Student: The starting design is an antibody Fv with these heavy (HC) and light (LC) variable domains: VH: QITLKESGPTLVKPTQTLTLTCTVSGFSLTDYSVHWIRQPPGKALEWLGVIFVAGGPIYNAAFMSRLTITKDNSKNQVVLTMNNMDPVDTATYYCARELEGSGAFAYWGQGTLVTVSS VL: DIQMTQSPSSLSASVGDRVTITCKASQDIEYEFAWYQQKPGKAPKLLIYDATNRDTGVPDRFSGSGYGTDFTFTISSLQPEDIATYFCQQYYPPPFTFGQGTKLEIK

Its target is ketohydroxyglutarate aldolase from Actinopolyspora, or possibly one domain of it: MTDEVVVTVHDEWLDHIDTVVQRLRRIGMRVDRVLELVGMITGSLASEYFDDARAVPGVVAVERGETLRIPPGENQ

The two are predicted to dock like this:
């Protein structure tokens, strides 16, 4: 069973984000979007691989997709 | 020096369980995944599976029902277990590690030929 | 699963010839693709990773190209020591898969 996930990438790894994406895909993540400016990678991953995804160099967090926060409408 | 070495029995009878150990040196199993690949005589390589750094395994679906990969980080060992061996499973078995920065297999063990026959 | 179809299955060429081997992936794998050389009784040796990059110590006569689904391996001037079987491989998603191989012989 796969979950929708958001992977947060460390600022120091943003210029290597393609490498982070490749590693996540090889763990079995389906990568849907790479949000380079904010350092987020969205997609789906079976929950049994969340710890391996967290172990990928440059990954700060792996969270279920409902945790993606868009800034409030101060500038909408 | 990065090395991998496969060890275990070279002759197995049909229906028996194969257990192979990959002993690694020059890198930590907490930093790199280890893959198992086999090659039947005169045939193509077949990827069997991987064990990732945090211990999650992925198996090739063709072998999934009878394949287990485990590891012991402190012993530098990755263990392949394959149940219900058959003569068609006769092959050279390799363990391999990825290249730094790529998923390509830069480091291979020497391989061990496992013959399955009565 | 992604199938890797290699062409030709076997090839015979003379020393000094240019040799070309192709591999086609059944799905887009970007550049997550490698070429290997295997001599009888030996483990595979990585030649080209990420479609185009030579591994350390691989002679300049070996090169790779391609992106997406179509990949090409070239030996610019065949040497006697290049007698081997050559395999392609994808590592885009698991399960990782190999081509069936190209046996290269010298005439």
């Amino acid at each position: 069973m796969t979950d929708e996930v958001v992977v947060t990438v460390h600022d120091e790894w943003l210029d290597h984000i393609d490498t982070v994406v490749q590693r996540l895909r090889r763990i079995g993540m389906r990568v849907d979007r790479v949000l380079e400016l904010v350092g987020m990678i969205t997609g789906s991953l079976a929950s049994e691989y969340f710890d391996d995804a967290r172990a990928v160099p440059g990954v700060v967090a792996v969270e279920r997709g409902e945790t993606l926060r868009i800034p409030p409408g101060e500038n909408q | 020096q990065i090395t991998l070495k496969e060890s275990g029995p070279t002759l197995v009878k049909p229906t028996q369980t194969l257990t192979l150990t990959c002993t690694v040196s020059g890198f930590s199993l907490t930093d790199y995944s280890v893959h198992w690949i086999r090659q039947p005589p005169g045939k193509a390589l077949e990827w069997l599976g991987v064990i990732f750094v945090a211990g999650g395994p992925i198996y090739n679906a063709a072998f999934m029902s009878r394949l287990t990969i485990t590891k012991d980080n402190s012993k530098n060992q990755v263990v392949l277990t394959m149940n219900n061996m058959d003569p068609v499973d006769t092959a050279t078995y390799y363990c391999a590690r990825e290249l730094e920065g790529s998923g390509a297999f830069a480091y291979w063990g020497q391989g061990t030929l496992v013959t399955v026959s009565s | 699963d992604i199938q890797m179809t290699q062409s030709p299955s076997s090839l015979s060429a003379s020393v000094g010839d240019r040799v070309t081997i192709t591999c086609k992936a059944s799905q887009d794998i970007e550049y997550e693709f490698a070429w290997y050389q295997q001599k009888p009784g030996k483990a595979p040796k990585l030649l080209i990773y990420d479609a185009t990059n030579r591994d350390t110590g691989v002679p300049d006569r070996f090169s790779g190209s391609g992106y997406g689904t179509d990949f090409t391996f070239t030996i610019s001037s065949l040497q006697p020591e290049d007698i081997a079987t050559y395999f392609c491989q994808q590592y885009y998603p698991p399960p990782f898969t190999f081509g069936q191989g190209t046996k290269l012989e010298i005439k």

How does the antibody sit?

Tutor: With each chain numbered sequentially, HC CDR-H2 lies against target Ile27, Tyr49, Asp51 and Asp52, making backbone hydrogen bonds to Tyr49 and Asp52. The LC meets a target helix carrying Gln22, Arg25 and Arg26. All structures and outcomes here come from computational prediction, with nothing measured in a lab.

Student: Does the HC F52L + HC G101D variant outperform the starting design at binding?

Tutor: Yes, it is predicted to, and it becomes the running best. HC Leu52 rests against target Ile27, Tyr49 and Asp52, as phenylalanine does. In CDR-H3, HC Asp101 grazes target Arg23, where glycine has no stable contact, and HC Glu100 gains a backbone hydrogen bond to that arginine. Charge attraction may help, but neither substitution is tested alone.

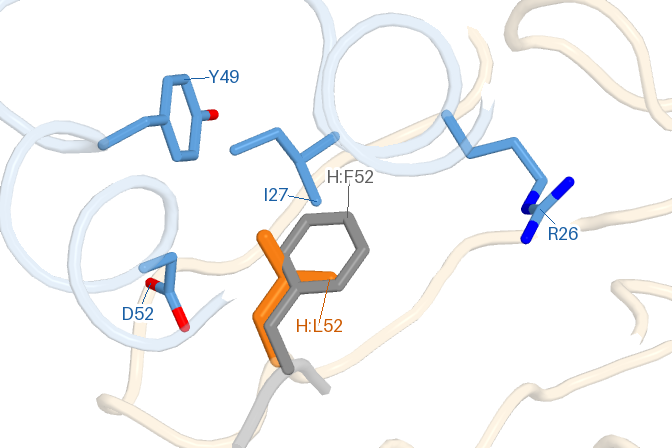
HC F52L beside target Ile27, Tyr49 and Asp52, with the old side chain gray, the new one orange and target residues blue. The close-ups each come from a single predicted structure, whose polar contacts are dashed; the discussion ignores those that don't recur across predictions.

Student: Does HC G55I + HC G56R undermine what the running best already does well?

Tutor: Yes, severely, in the prediction. HC Gly55 skims target Asp52 and HC Gly56 makes a backbone hydrogen bond to it, but the variant cannot be placed reliably. This stretch of CDR-H2 may need glycine's small size or backbone freedom.

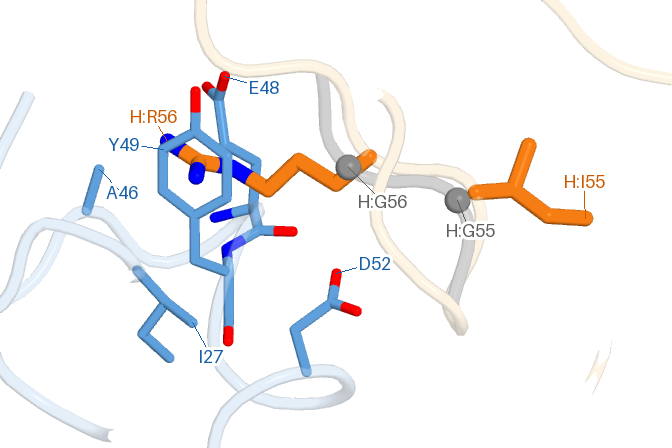
HC G55I + HC G56R laid onto the earlier pose, near target Glu48, Tyr49 and Asp52.

Student: Would the HC P57K variant bind less well than the running best?

Tutor: No, it is expected to bind better, and it is carried forward. HC Lys57 keeps proline's backbone hydrogen bond to target Tyr49, so the contacts do not explain the gain. A positive charge may suit the target's acidic Glu48, Asp51 and Asp52.

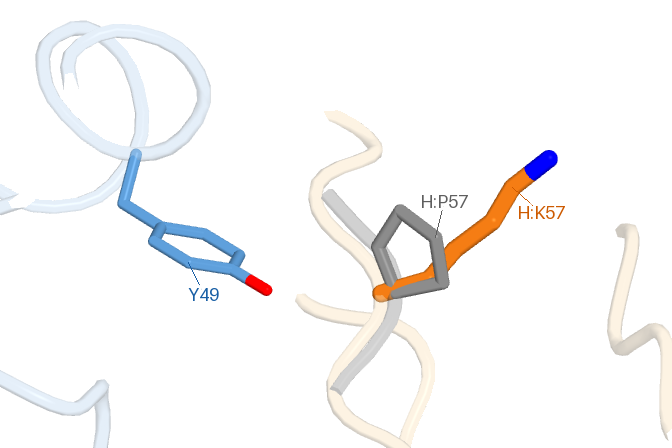
HC P57K beside target Tyr49.

Student: Does HC L52F + LC Y31D tend to improve or spoil binding?

Tutor: It seems to do neither in the prediction, so the running best stays. HC Phe52 keeps leucine's partners, though HC Ile58 loses target Ile27. In CDR-L1, LC Tyr31 hydrogen-bonds to target Asp18 and Gln22, whereas aspartate only brushes Gln22. The salt bridge to target Arg25 passes from LC Glu32 to LC Glu30.

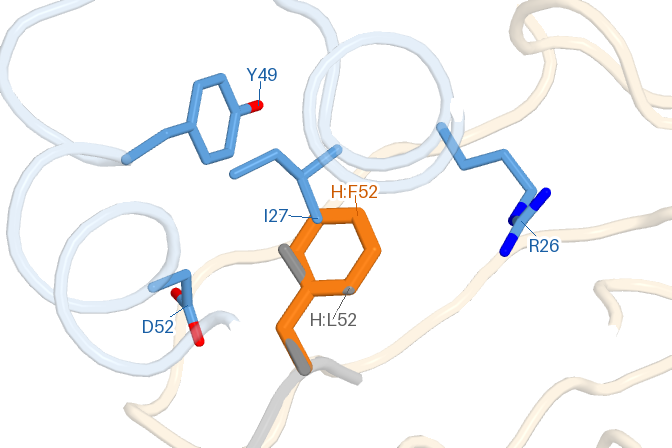
HC L52F among target Arg26, Ile27, Tyr49 and Asp52.

Student: Is LC Y31Q + LC P93W affinity-enhancing, affinity-reducing or affinity-neutral?

Tutor: Affinity-neutral, as computed, and it is not kept. In CDR-L3, LC Trp93 spreads over target Arg25, Gly28, Met29 and Arg30, where proline hardly reaches Arg25. However, LC Gln31 has no lasting contact, LC Pro94 loses target Arg26, and the Arg25 bridge again moves to LC Glu30. Gains and losses may cancel.

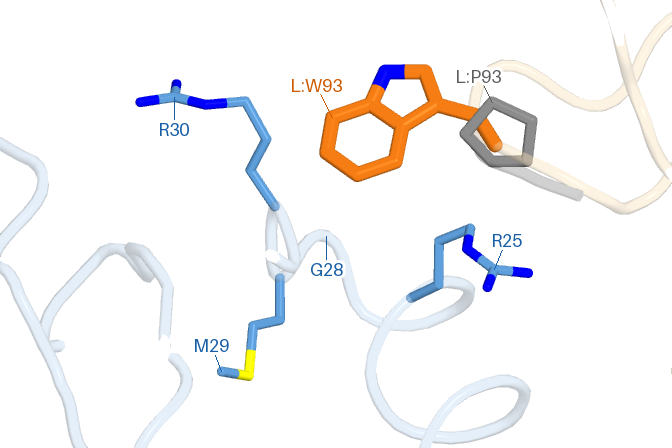
LC P93W beside target Arg25, Gly28, Met29 and Arg30.

Student: Does HC L52F + LC Y31N outperform the running best?

Tutor: No, they are predicted to perform alike, so nothing changes. LC Asn31 keeps a hydrogen bond to target Gln22 but not Asp18, and the other contacts shift as with HC L52F + LC Y31D. The ring of LC Tyr31 appears dispensable in these combinations.

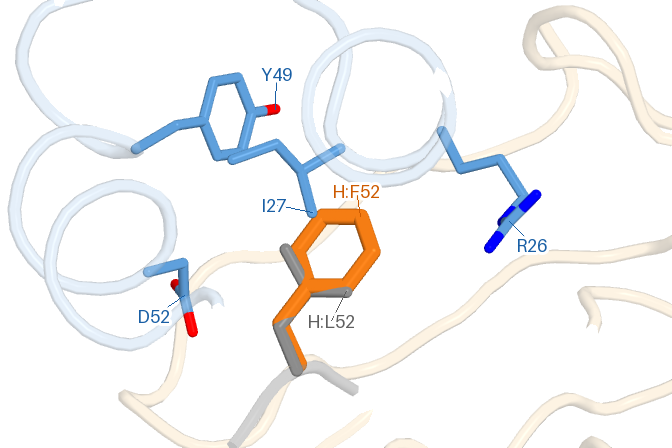
HC L52F with target Ile27, Tyr49 and Asp52.

Student: Does LC Y92L undermine what the running best does well?

Tutor: Yes, modelled binding falls sharply. LC Leu92 still lies against target Arg25, whose salt bridge switches from LC Glu32 to LC Glu30. That switch also occurs in neutral trials, so it hardly explains the loss. Perhaps a flat ring supports arginine's planar end better than a branched side chain.

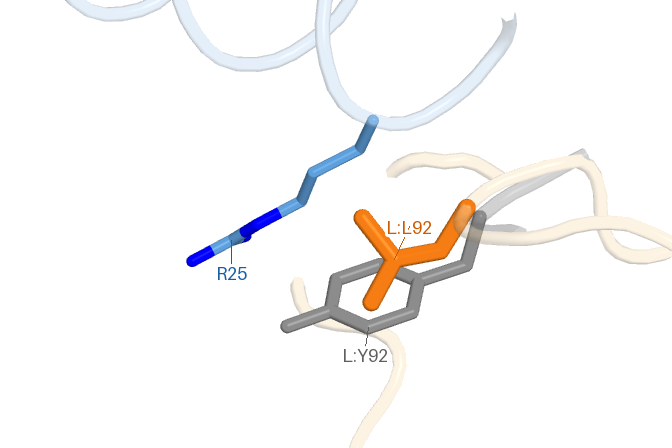
LC Y92L beside target Arg25.

Student: Would HC L52F + HC I58T bind less well?

Tutor: Yes, less well, by prediction. HC Ile58 nestles against target Ile27 and Tyr49, and threonine trades that packing for a hydrogen bond to Tyr49. HC Phe52 keeps the same partners and also appears in neutral trials, so the lost hydrophobic contact is the likelier cause.

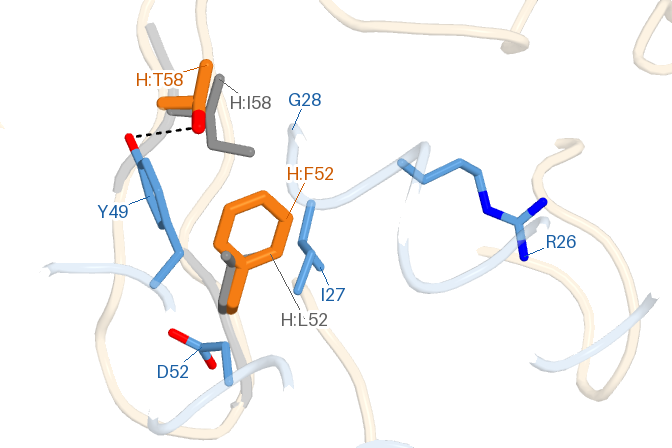
HC L52F + HC I58T near target Ile27, Tyr49 and Asp52.

Student: Does HC G56Q + HC G103E tend to improve or spoil binding?

Tutor: It tends to spoil predicted binding badly. HC Gly56 bonds through its backbone to target Asp52, and HC Gly103 in CDR-H3 just reaches target Arg26. The variant has no dependable placement, so crowding at either glycine is only a guess.

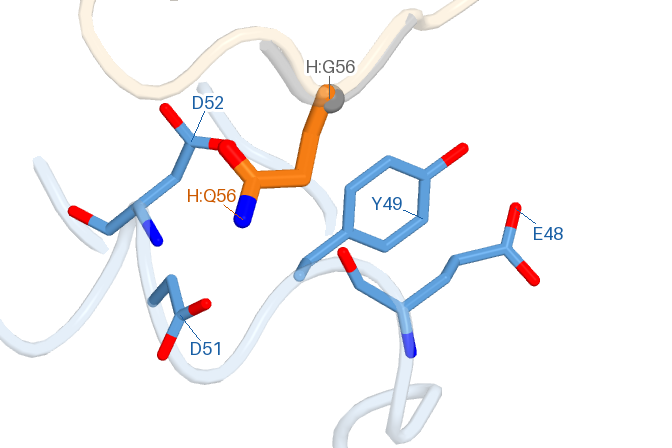
HC G56Q laid onto the earlier pose, near target Glu48, Tyr49, Asp51 and Asp52.

Student: How would you categorise HC G55P: affinity-enhancing, affinity-reducing or affinity-neutral?

Tutor: Strongly affinity-reducing, as modelled. Proline grazes target Asp52 just as glycine does, and HC Glu98 even gains a salt bridge with target Arg26, so the contacts leave this unexplained. Proline's restricted backbone may strain CDR-H2.

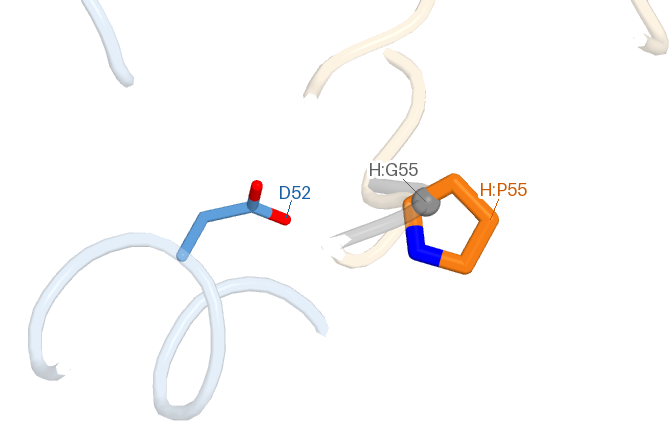
HC G55P beside target Asp52.

Student: Does LC Y31P + LC Y92W outperform the running best?

Tutor: No, it is predicted to underperform by far. LC Tyr31 engages target Asp18 and Gln22, and LC Tyr92 supports target Arg25, but the variant's position is too uncertain to assign contacts. Proline may distort CDR-L1, or tryptophan may be too bulky despite being aromatic.

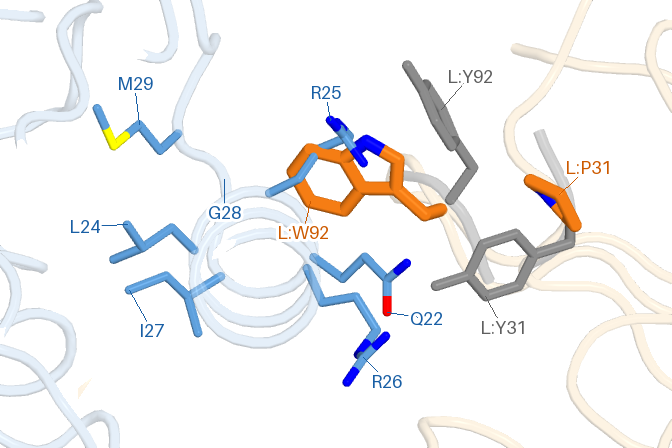
LC Y31P + LC Y92W laid onto the earlier pose, near target Gln22, Arg25 and Arg26.

Student: Does LC E32W + LC Y92D undermine the running best?

Tutor: Yes, computed binding drops steeply. LC Trp32 still meets target Gln22 but loses glutamate's salt bridges to Arg25 and Arg26, and LC Asp92 only skims all three. LC Tyr31 loses Gln22, and LC Tyr91 leaves Arg26. New bonds from HC Glu98 to Arg26 and the LC Tyr91 backbone to Gln22 apparently cannot compensate.

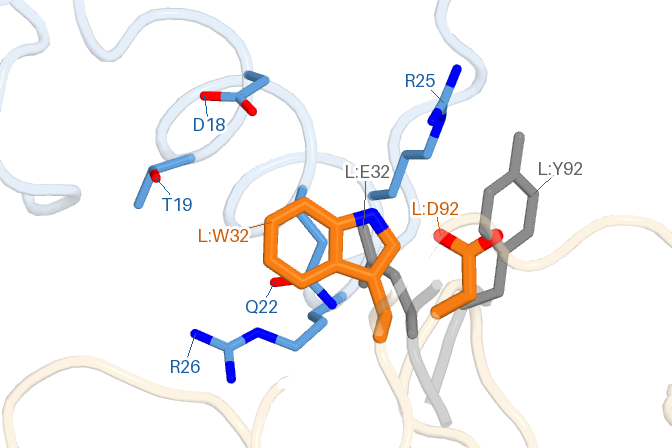
LC E32W + LC Y92D beside target Gln22, Arg25 and Arg26.

Student: Would HC A54K + HC A106G bind less well?

Tutor: No, it is expected to bind better, and it becomes the running best. HC Lys54 retains alanine's packing against target Asp51 and Asp52 and its backbone bond to Asp52, and also reaches target Ala55. HC residue 106 has no stable contact either way. Lysine beside acidic residues is a plausible reason, though the trial does not isolate it.

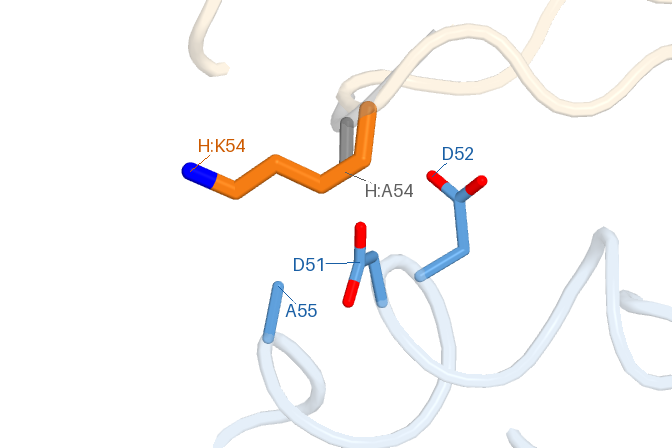
HC A54K beside target Asp51, Asp52 and Ala55.

Student: Does HC L52F + HC I58A tend to improve or spoil binding?

Tutor: It tends to spoil it in the prediction. HC Phe52 keeps leucine's partners, but HC Ala58 loses target Ile27 and scarcely reaches Tyr49. As with threonine, a smaller side chain seems to leave this hydrophobic patch poorly covered.

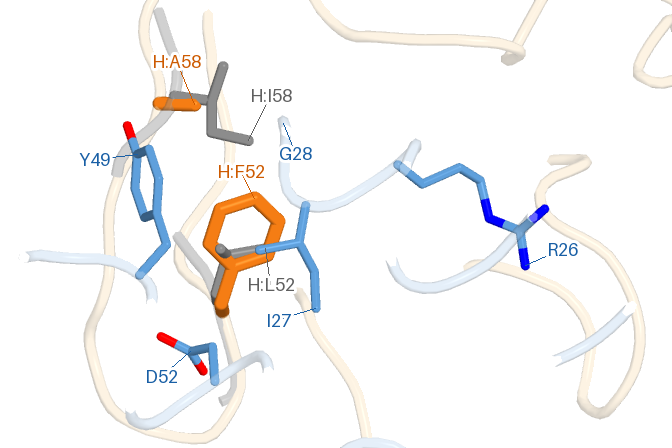
HC L52F + HC I58A near target Ile27, Tyr49 and Asp52.

Student: Is HC I58W + HC G103D affinity-enhancing, affinity-reducing or affinity-neutral?

Tutor: Heavily affinity-reducing, as computed. No trustworthy arrangement emerges to show what replaces HC Ile58 against target Ile27 and Tyr49, or HC Gly103 near target Arg26. Tryptophan may overfill the patch, or HC position 103 may not accept a side chain.

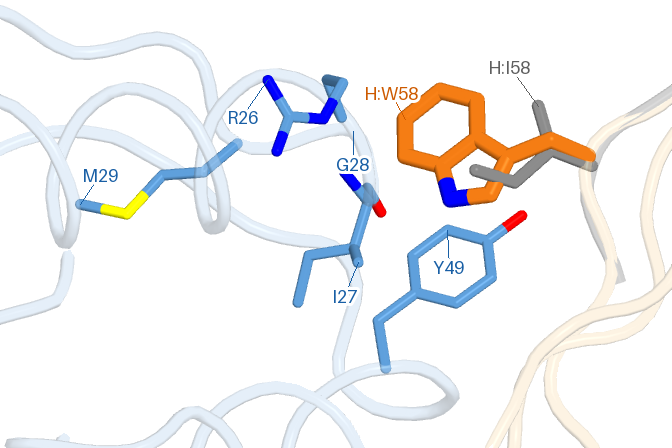
HC I58W laid onto the earlier pose, near target Ile27, Gly28 and Tyr49.

Student: Does LC E32H + LC F96E outperform the running best?

Tutor: No, its predicted binding is far weaker. LC His32 stays against target Gln22 but loses both arginine salt bridges, while LC Glu96 gives up phenylalanine's packing against target Arg26. LC Tyr31 loses Gln22 and LC Tyr91 loses Arg26, although LC Tyr91 and Tyr92 gain backbone bonds to Gln22. An acid near arginine seems insufficient without the right geometry.

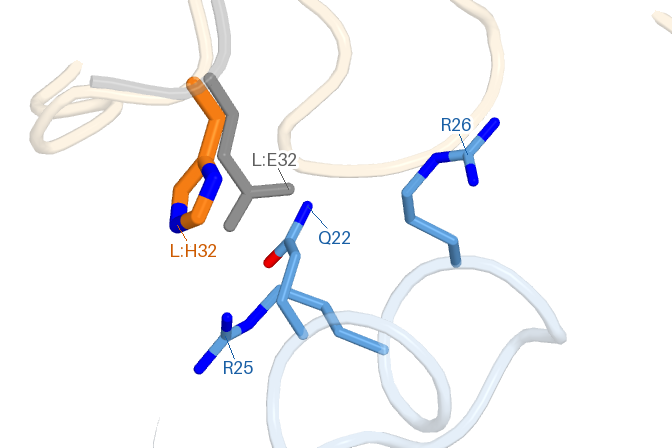
LC E32H beside target Gln22, Arg25 and Arg26.

Student: Does LC E32T + LC Y91E undermine what the running best does well?

Tutor: Yes, it undermines modelled binding. LC Thr32 keeps contact with target Gln22 but forms neither salt bridge, and LC Glu91 only brushes target Arg26, where tyrosine lies against it. Either loss could be responsible.

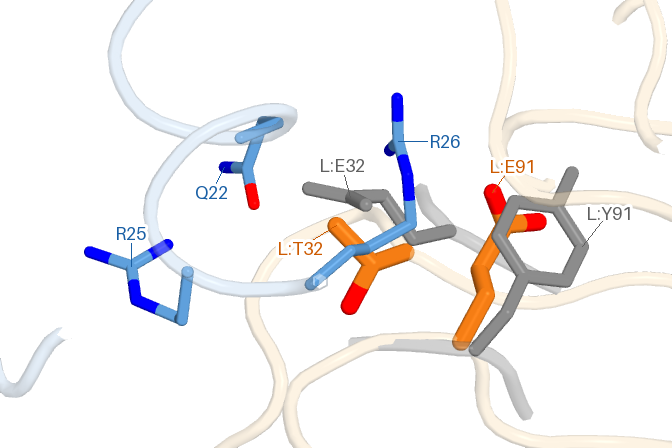
LC E32T + LC Y91E beside target Gln22, Arg25 and Arg26.

Student: Would HC E98A + HC E100V bind less well?

Tutor: Yes, far less well, by prediction. HC Glu98 lightly touches target Arg26 and HC Glu100 makes a backbone hydrogen bond to target Arg23, while the variant has no reliable placement. Removing both acids may weaken attraction to the basic helix or reshape CDR-H3.

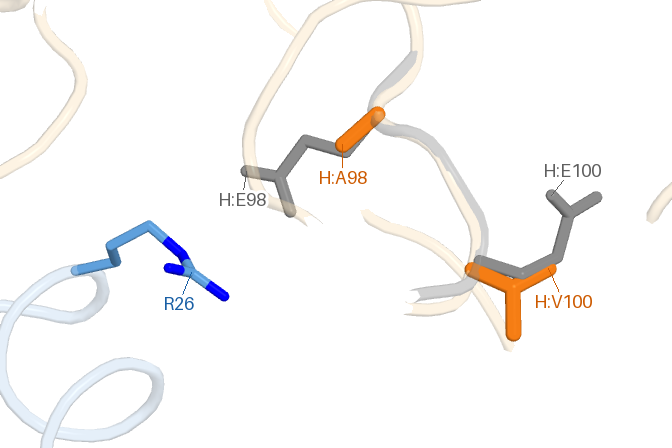
HC E98A + HC E100V laid onto the earlier pose, near target Arg26.

Student: Which design is best overall?

Tutor: The one carrying HC F52L + HC A54K + HC P57K + HC G101D + HC A106G, with the LC unchanged. It is predicted to bind far better than the start, with a confidently modelled interface. Its sequence is: VH: QITLKESGPTLVKPTQTLTLTCTVSGFSLTDYSVHWIRQPPGKALEWLGVILVKGGKIYNAAFMSRLTITKDNSKNQVVLTMNNMDPVDTATYYCARELEDSGAFGYWGQGTLVTVSS VL: DIQMTQSPSSLSASVGDRVTITCKASQDIEYEFAWYQQKPGKAPKLLIYDATNRDTGVPDRFSGSGYGTDFTFTISSLQPEDIATYFCQQYYPPPFTFGQGTKLEIK

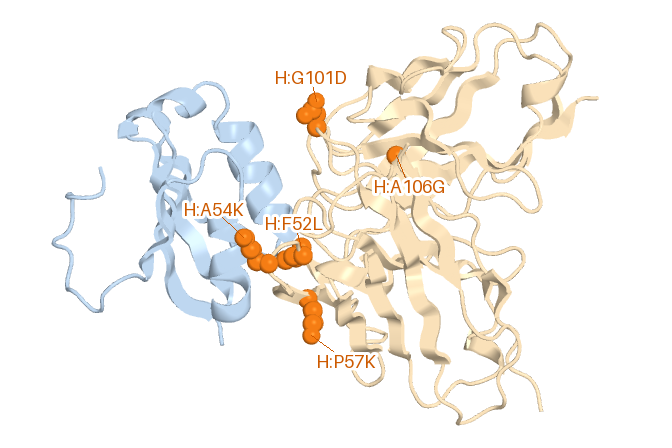
The whole final complex, with the target pale blue, the binder pale orange and side chains that differ from the start as orange spheres.

Student: What does this target want from a binder?

Tutor: The predictions favor matching two oppositely charged surfaces. Around target Tyr49, Asp51 and Asp52, they favor a CDR-H2 that keeps its backbone hydrogen bonds, with HC Lys57, probably HC Lys54, and glycines at HC 55 and 56. Target Ile27 and Tyr49 suit a medium hydrophobic side chain such as HC Ile58, alongside leucine or phenylalanine at HC 52.

Along target Arg23, Arg25 and Arg26, they favor an acidic CDR-H3, LC Glu32 for salt bridges, and the rings of LC Tyr91, Tyr92 and Phe96 for packing. Only LC Tyr92 among these is tested alone, and LC 31 tolerates several polar replacements.

They disfavor proline at HC 55 and leucine at LC 92. Less certainly, because those substitutions come in pairs, they disfavor enlarging HC Gly56 or Gly103, resizing HC Ile58, removing the glutamates that face the arginines, or exchanging the CDR-L3 aromatic rings for acids.